Interface edits in a nanobody designed against a Pseudomonas DUF2845 protein

The target was a DUF2845 domain-containing protein from Pseudomonas, possibly one domain of a longer chain.

Target sequence: MPFNALRVSVLLILSTIVWPAHAESLRCGSQLVNTDDHISEIYRKCGRPGSRANLGYIEVVDSYRRRSDVKVEEWVYGPWNGMYHYLTFRGDRLFKIESKRGQ

The site lay mostly on β-strands, with a few adjoining loop residues, and mixed aromatic, aliphatic and charged side chains. The binder was a 118-residue nanobody (VHH).

Starting binder sequence: QVQLVESGGGLVQAGGSLRLSCAASGSTSSIYYMGWYRQAPGKERELVAAIRIESGTEYYADSVKGRFTISRDNAKNTVYLQMNSLKPEDTAVYYCAARLFGSSYDYWGQGTQVTVSS

Structure prediction before any mutation:
């Protein structure tokens, strides 16, 4: 009965399709910052942002299924070579980098 | 050159509801974040609620979670703040704000008064 072999093949395909998210990076002069870096390291490497904003709180669920509210802050760098860089912090950690051309 | 116009403020009794609207006009294609801030007399302006336009992610101050809801219509240029279970401490001028890609400056409306009587 070849149906059991097909199920094993489908399971192998599903078990091998796990794509980890890439860490995002930003170059600040000669230095590099990455998502999950501490906010103080971002300030040290990239300097004072052109803009800071409190974006409020979001609810997050940790790996133990505990719910907590986490402060969200945004720093904007640029324009650097025509690009603006929007750094979203959750708590004291860099969560996301979004780069957009100005104008 | 973005203009923001708030509407829907007024006087309401505690426990009541109001719905604020904010319409954006002008060069609106770069707006990525719109939200509501409020300022009571003698206090600093504080975030109330905001929405990220592309993702629809909603942000709330702790003091309004569960009572206020931010939303936008399909046109993407108007956001609403549904305010339920209003309390006297919600009394403030409510300002609409927008953030644009390619700029480090925010745009602000002129504000709309919300007064909650006990």
């Amino acid at each position: 009965m070849p149906f059991n072999a097909l199920r094993v093949s489908v399971l192998l395909i599903l078990s091998t399709i796990v794509w980890p998210a890439h860490a995002e990076s930003l170059r600040c002069g000669s230095q590099l910052v990455n998502t999950d870096d501490h906010i103080s390291e971002i300030y040290r490497k990239c300097g004072r942002p052109g803009s800071r904003a409190n974006l409020g709180y979001i609810e997050v669920v940790d790996s133990y299924r505990r719910r907590s509210d986490v402060k969200v802050e945004e720093w904007v760098y640029g324009p650097w070579n025509g690009m603006y860089h929007y750094l979203t912090f959750r708590g004291d950690r860099l969560f996301k980098i979004e780069s957009k051309r100005g104008q | 050159q973005v203009q923001l116009v708030e509407s829907g403020g007024g006087l309401v009794q505690a426990g009541g509801s109001l719905r604020l609207s904010c319409a954006a006009s002008g060069s609106t294609s770069s707006i990525y974040y719109m939200g509501w801030y409020r300022q009571a007399p003698g206090k600093e302006r504080e975030l109330v609620a905001a929405i990220r336009i592309e993702s629809g992610t909603e942000y709330y101050a702790d003091s309004v979670k569960g009572r206020f809801t931010i939303s936008r219509d399909n046109a993407k240029n108007t956001v609403y703040l549904q305010m339920n279970s209003l309390k006297p401490e919600d009394t403030a001028v409510y300002y609409c704000a927008a953030r644009l890609f390619g700029s480090s400056y925010d745009y602000w409306g002129q504000g709309t008064q919300v007064t909650v009587s006990s």

Residues are numbered sequentially along each chain, not by an antibody scheme. All structures and binding outcomes were computed, not measured. Each mutant was made from and compared with the baseline, the best design up to that point. The first baseline was the starting binder, which had no reliable pose on the target and so no assignable contacts.

R99Y/F101V replaced an arginine and a phenylalanine in the binder's CDR3. All told, the variant was predicted to bind more weakly. Its placement was also uncertain, so no contact explained the loss.

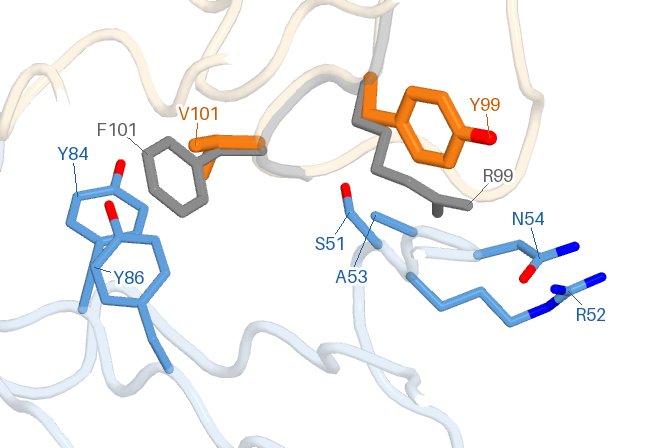
R99Y/F101V near target S51, Y84 and Y86, with old side chains gray, new ones orange and target residues blue. In every panel, a dashed line is a polar contact in that particular model; some don't hold up in repeat predictions, and the text doesn't count them.

Y59F/G102R removed a hydroxyl from CDR2 and put a long, charged side chain on a CDR3 glycine. In this binder, the pair reduced predicted binding, and the pose remained unresolved.

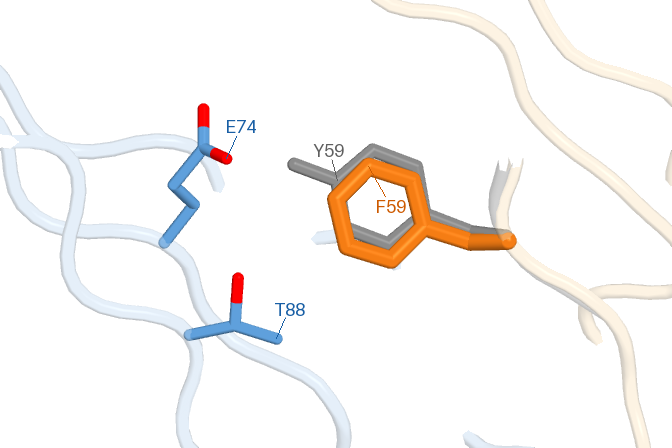
Y59F beside target E74 and T88.

Y59D/F101R exchanged aromatic residues in CDR2 and CDR3 for charged ones. The result was a predicted affinity loss, again without a dependable interface to interpret.

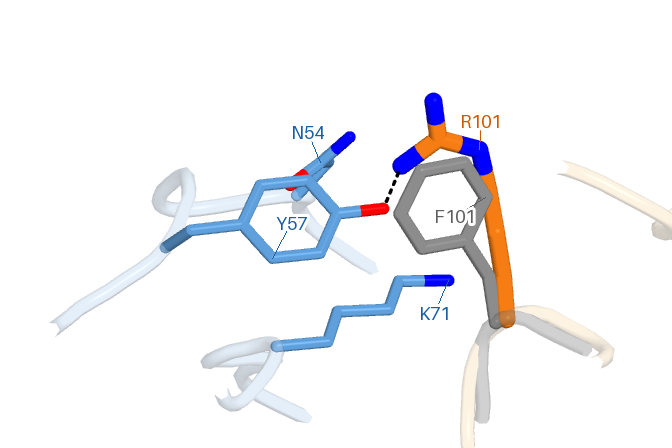
F101R with target N54, Y57 and K71.

R99I/G102M made CDR3 more hydrophobic. Overall, this mutant was expected to bind less strongly. The added nonpolar surface did not settle it on the target.

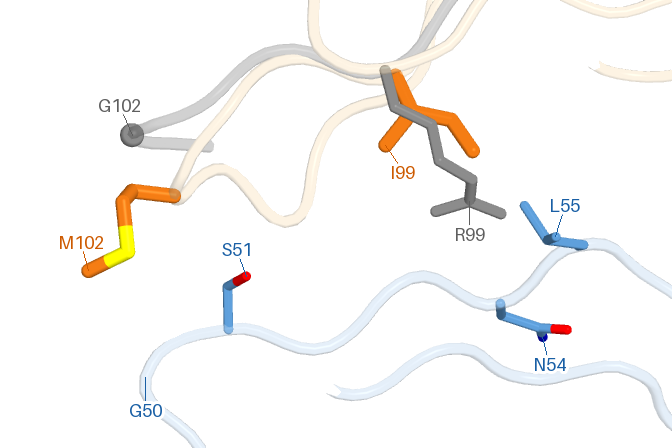
R99I/G102M near target G50, S51, N54 and L55.

R52E/E54S reversed one charge in CDR2 and removed another. These edits left predicted binding about the same. No clear pose emerged, and the baseline was kept.

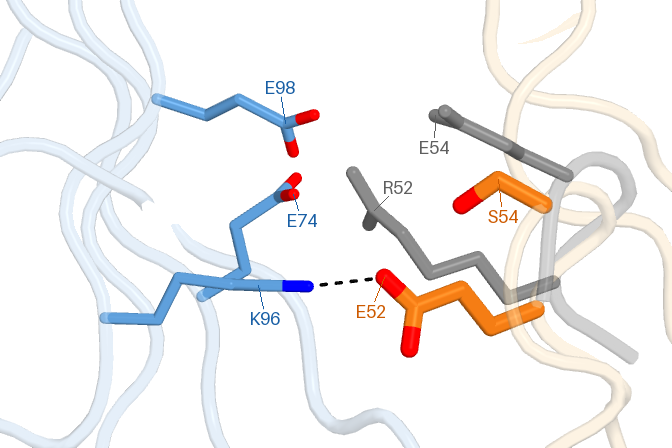
R52E/E54S with target E74, K96 and E98.

Y32R/L100G/Y105T placed a positive charge in CDR1 and shortened two CDR3 side chains. Predicted affinity fell, for reasons that the poorly defined complex could not show.

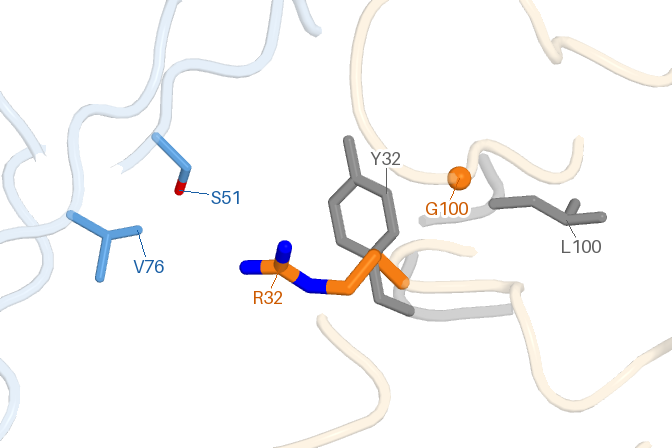
Y32R and L100G near target S51 and V76.

T28I/S104P replaced small hydroxyl-bearing residues in CDR1 and CDR3. Taken together, the edits gave a variant predicted to bind more strongly, and it became the baseline. A definite pose now appeared, with binder P104 resting against target Y84 and binder I28 making no consistent contact. Proline restricts the backbone and may have steadied CDR3, although neither edit was tested alone.

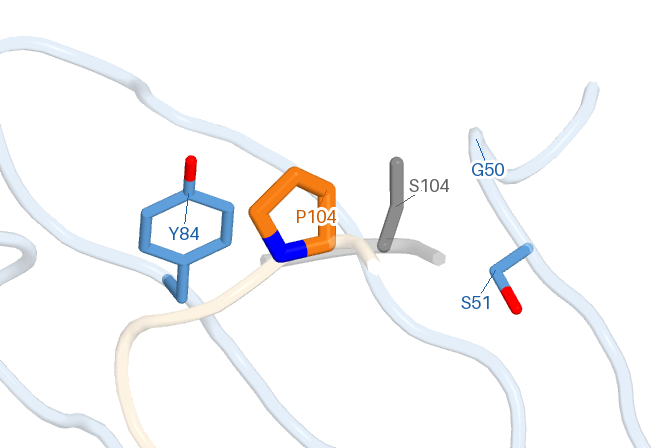
S104P with target G50, S51 and Y84.

R52L/T57H/Y59W altered CDR2. Binder R52 had formed a salt bridge with target E98 while lying near the like-charged target K96. Binder T57 had grazed target I58, and binder Y59 had lain against target L55, I58 and V72. In this binder, the combination sharply reduced predicted binding. The pose was no longer reliable. Tryptophan may have fitted the hydrophobic patch poorly, but the other edits could also have contributed.

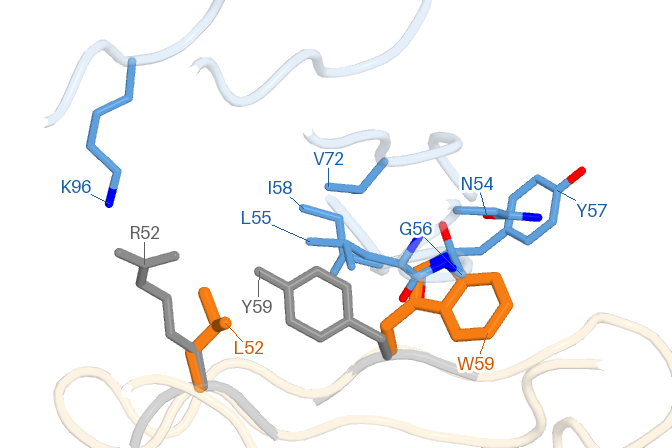
Y59W and R52L with target L55, I58, V72 and K96.

Y59L/F101Q/S103Y changed the same tyrosine, along with binder F101, which had leaned on target Y86, E98 and K100, and binder S103, which had only brushed target Y86. The variant showed a large predicted affinity loss and could not be placed with confidence. Removing aromatic rings from separate patches at once plausibly cost too much nonpolar contact.

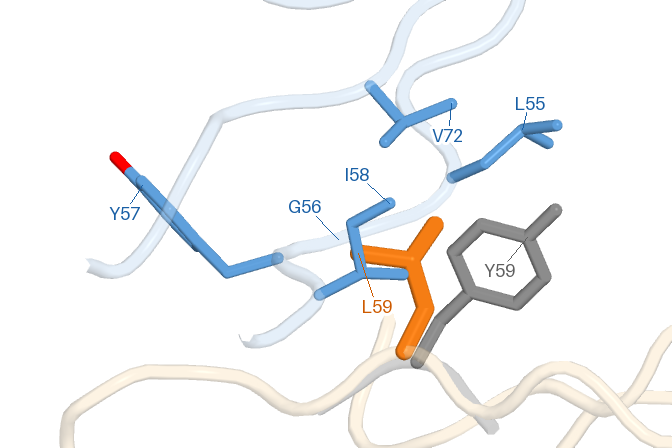
Y59L beside target L55, Y57, I58 and V72.

F101H/G102A/P104K edited the part of CDR3 that met the target's tyrosines. Besides the F101 contacts, the binder's G102 backbone had hydrogen-bonded to target Y86, and its P104 had touched target Y84. All told, the mutant was predicted to bind much more weakly. It had no stable pose, perhaps because more polar residues at 101 and 104 suited this aromatic surface less well.

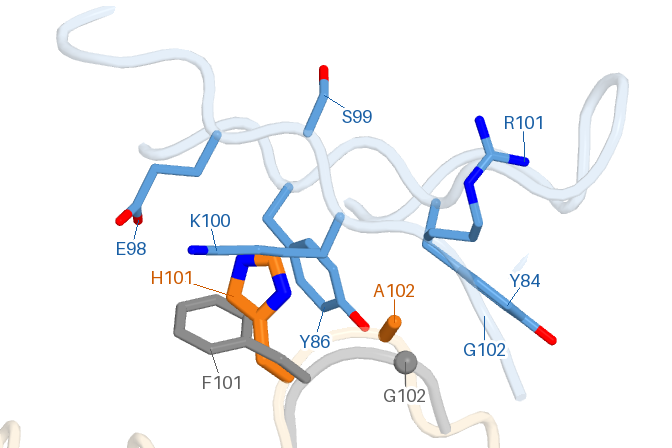
F101H/G102A near target Y84, Y86, E98 and K100.

Y32K/G102F/P104Y changed the same glycine and proline together with binder Y32, which had hydrogen-bonded to target E74 and lain against it and target Y86. The set boosted predicted binding and was carried forward. Binder K32 formed a salt bridge with target E74 and still touched Y86. Binder F102 made backbone hydrogen bonds to target Y84 and Y86 and contacted target Y84, K100, R101 and G102. Binder Y104 covered target G50, S51 and V76 and hydrogen-bonded to the target G78 backbone. At target E74, binder Y33 gained packing and a hydrogen bond, while binder R99 lost its salt bridge. Charge pairing and broader aromatic contact probably helped, in unknown proportions.

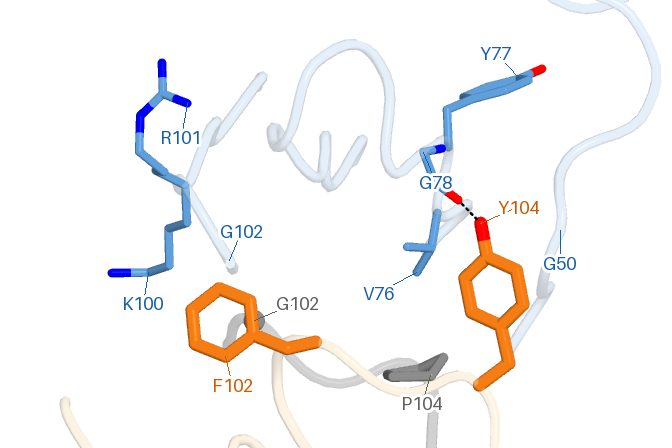
G102F and P104Y with target G50, V76, G78, K100 and R101.

R52L/F102G removed the binder arginine that sat by target E98 and K96, and the phenylalanine that spanned target Y84 and K100 to G102. This brought a large gain in predicted affinity and a new baseline. Binder L52 had no lasting contact, while binder G102 hydrogen-bonded through its backbone to target Y86 and the target Q103 backbone. Binder K32 gained a salt bridge to target E98, binder R99 regained its bridge to target E74, and the binder L100 backbone bonded to target Y86. Removing the arginine may have relieved repulsion and freed the glutamate for the lysine, and glycine may have let CDR3 sit closer. The earlier loss with R52L/T57H/Y59W therefore more likely arose from the other edits, although its background differed.

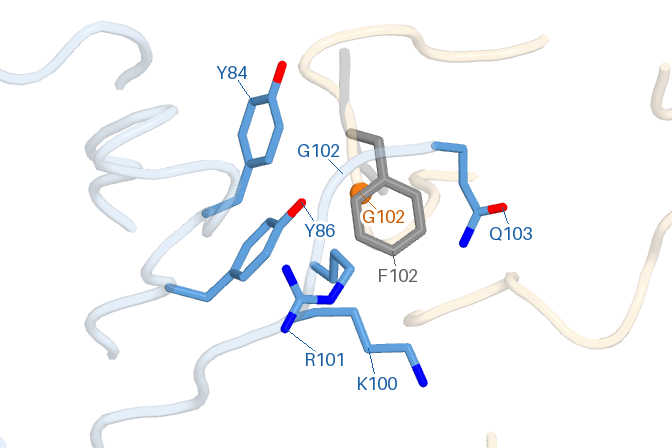
F102G with target Y84, Y86, K100 and Q103.

Y33S/L100M/F101R affected CDR1 and CDR3. Binder Y33 had rested on target L55 and E74, hydrogen-bonding to the latter. The binder L100 backbone had bonded to target Y86, and binder F101 had covered target Y86, E98 and K100. On the whole, the variant was expected to bind far less strongly. Its pose became uncertain. Serine is probably too short to do the tyrosine's work, and arginine would bring a like charge toward target K100.

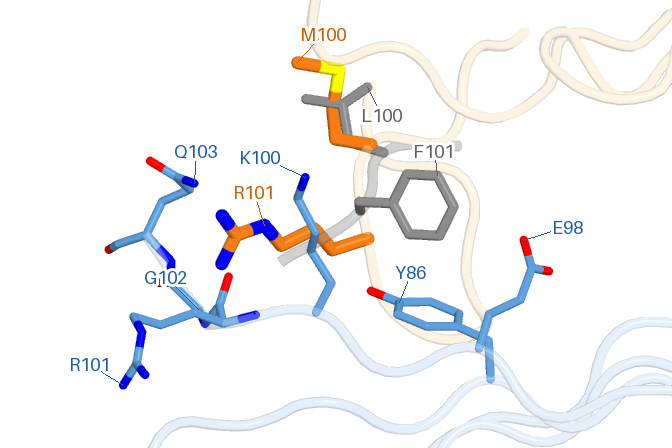
L100M and F101R near target Y86, E98, K100 and R101.

E58T/D106L removed two acidic residues from the binder. E58 had lightly touched target Y57 and I58, and D106 had made no consistent contact. In this binder, the pair strengthened predicted binding, and both edits were retained. Binder T58 kept the same faint contacts, and binder L106 just reached target A53. In the binder's framework, Y37 gained a hydrogen bond to the target N54 backbone, and L47 settled against target N54 and G56. Binder E54 no longer lay close to the like-charged target E98, although binder K32 lost contact with target Y86 and binder Y104 its bond to target G78. The benefit thus seemed indirect, perhaps from a small shift in seating or from less negative charge facing the target's acidic residues.

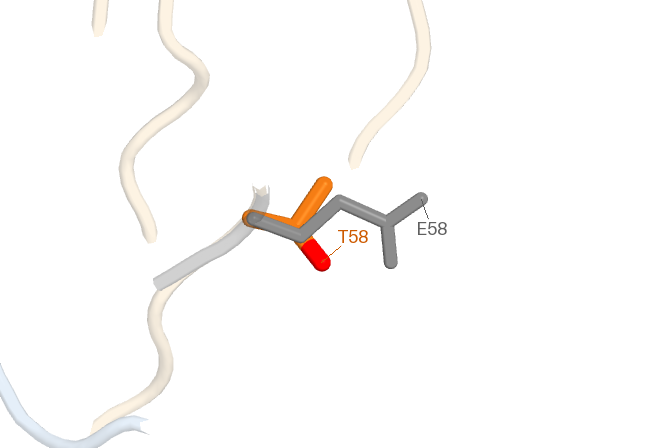
E58T, with no target residue near enough to be drawn.

Y59L/G102K replaced the binder tyrosine lying across target L55, Y57, I58 and V72 and the glycine whose backbone bonded to target Y86. The outcome was a loss of predicted affinity. Binder L59 reached the same residues, binder K102 kept the backbone bond and touched target G102, and binder T57 gained contact with target I58. These contacts did not explain the loss. Leucine may have filled the patch less fully, or lysine may have been disfavored near target K100 and R101.

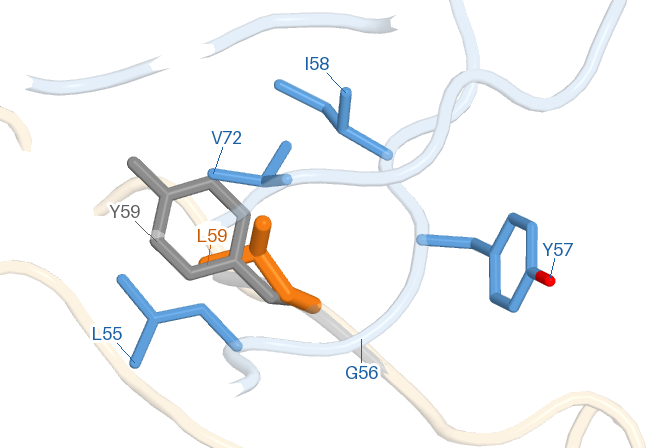
Y59L with target L55, Y57, I58 and V72.

R99V/G102L changed that glycine together with binder R99, which had formed a salt bridge with target E74, hydrogen-bonded to target S51 and lain against target E74, V76 and Y86. All told, this variant was predicted to bind far more weakly. No dependable pose remained. Valine offers neither the charge nor the reach of arginine, and since large residues at 102 had previously allowed a pose, R99V was the likelier cause.

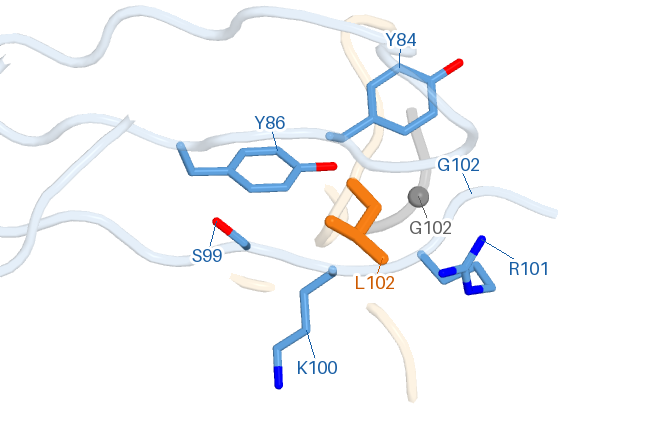
G102L near target Y84, Y86, K100 and R101.

Y104L/L106A shrank two CDR3 side chains. Binder Y104 had covered target S51, V76 and Y84, with a backbone hydrogen bond to S51, and binder L106 had skimmed target A53. These edits greatly reduced predicted binding. Binder L104 touched target G50, V76 and Y84 but lost the S51 bond, and binder A106 had no regular contact. Binder K32 regained target Y86, but binder L47 came away from target N54 and G56, and binder R99 no longer packed against target E74. The larger residues may therefore have helped seat the whole binder.

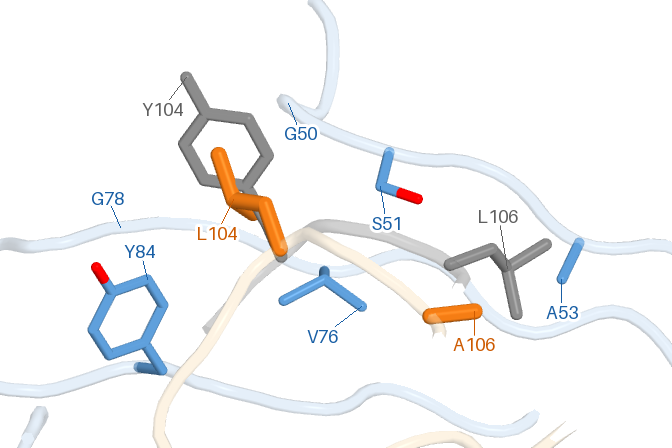
Y104L/L106A with target G50, S51, A53, V76 and Y84.

Y59L/R99Y replaced the binder tyrosine on the patch around target I58 and the binder arginine paired with target E74. Predicted affinity dropped steeply, and the binder could not be placed reliably. Because the pose had survived Y59L/G102K on the same baseline, the result pointed toward R99Y. Tyrosine can pack and hydrogen-bond but cannot supply the salt bridge.

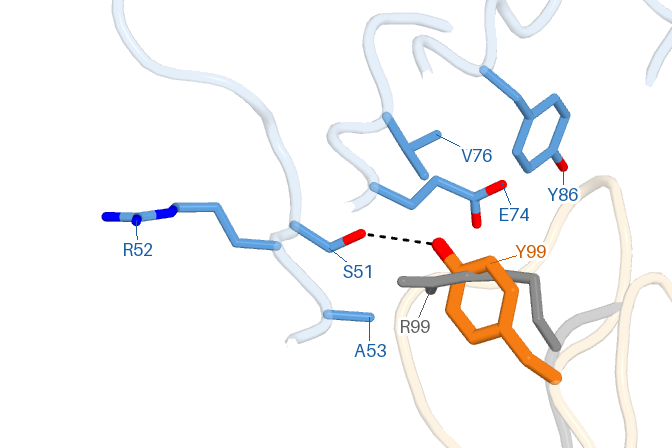
R99Y beside target S51, E74, V76 and Y86.

K32N/L100W/Y104Q changed the binder lysine that bridged target E74 and E98, the leucine whose backbone bonded to target Y86, and the tyrosine over target S51, V76 and Y84. Overall, the mutant was expected to bind much more weakly. It adopted a different pose, in which binder N32 and W100 had no persistent contacts and binder Q104 lay against target K96. Losing both the charge and the aromatic ring probably undermined the previous arrangement.

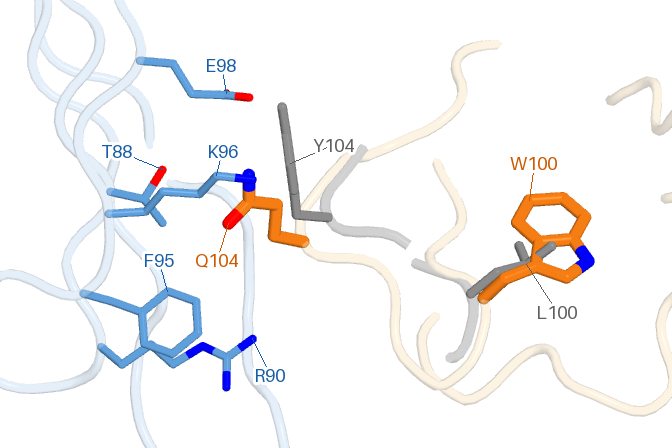
L100W and Y104Q near target T88, R90, F95, K96 and E98.

The best design overall was the baseline established by E58T/D106L. It differed from the start by T28I/Y32K/R52L/E58T/S104Y/D106L, had a confidently modelled interface and was predicted to bind far more strongly.

Final binder sequence: QVQLVESGGGLVQAGGSLRLSCAASGSISSIKYMGWYRQAPGKERELVAAILIESGTTYYADSVKGRFTISRDNAKNTVYLQMNSLKPEDTAVYYCAARLFGSYYLYWGQGTQVTVSS

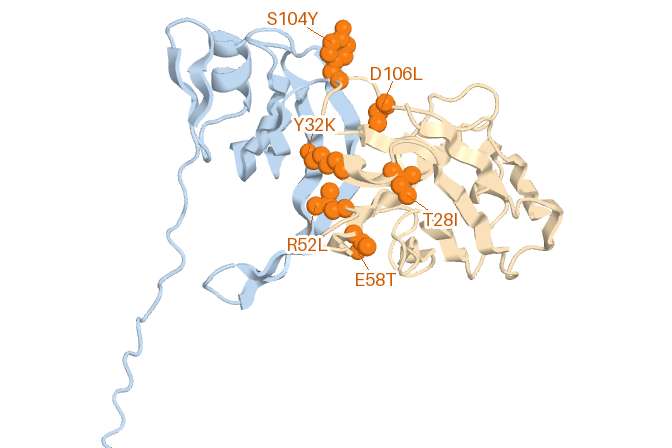
The final complex, with the target pale blue, the binder pale orange and side chains that differ from the start as orange spheres.

For this target, the predictions favored positive side chains at binder positions 32 and 99, with lysine reaching target E74 and E98 and arginine reaching target E74. They favored aromatic rings on the surrounding surface: binder Y33 at target L55 and E74, binder Y59 across target L55, Y57, I58 and V72, binder F101 over target Y86, E98 and K100, and binder Y104 over target S51, V76 and Y84. The binder backbone at 100, 102 and 103 hydrogen-bonded to target Y86, and the best design kept glycine at 102. The framework extended the interface, with binder Y37 and L47 at target N54 to G56, the binder Y60 backbone paired with that of target Y57, and binder K65 bridging to target D69.

The predictions also leaned toward uncharged residues at binder positions 52, 58 and 106, which made little or no direct contact. They argued against removing the charge at 32 or 99, replacing the interface aromatics with smaller or more polar residues, and placing positive charge near target K96 or K100. Because every mutant combined edits, these preferences remained inferences about individual positions.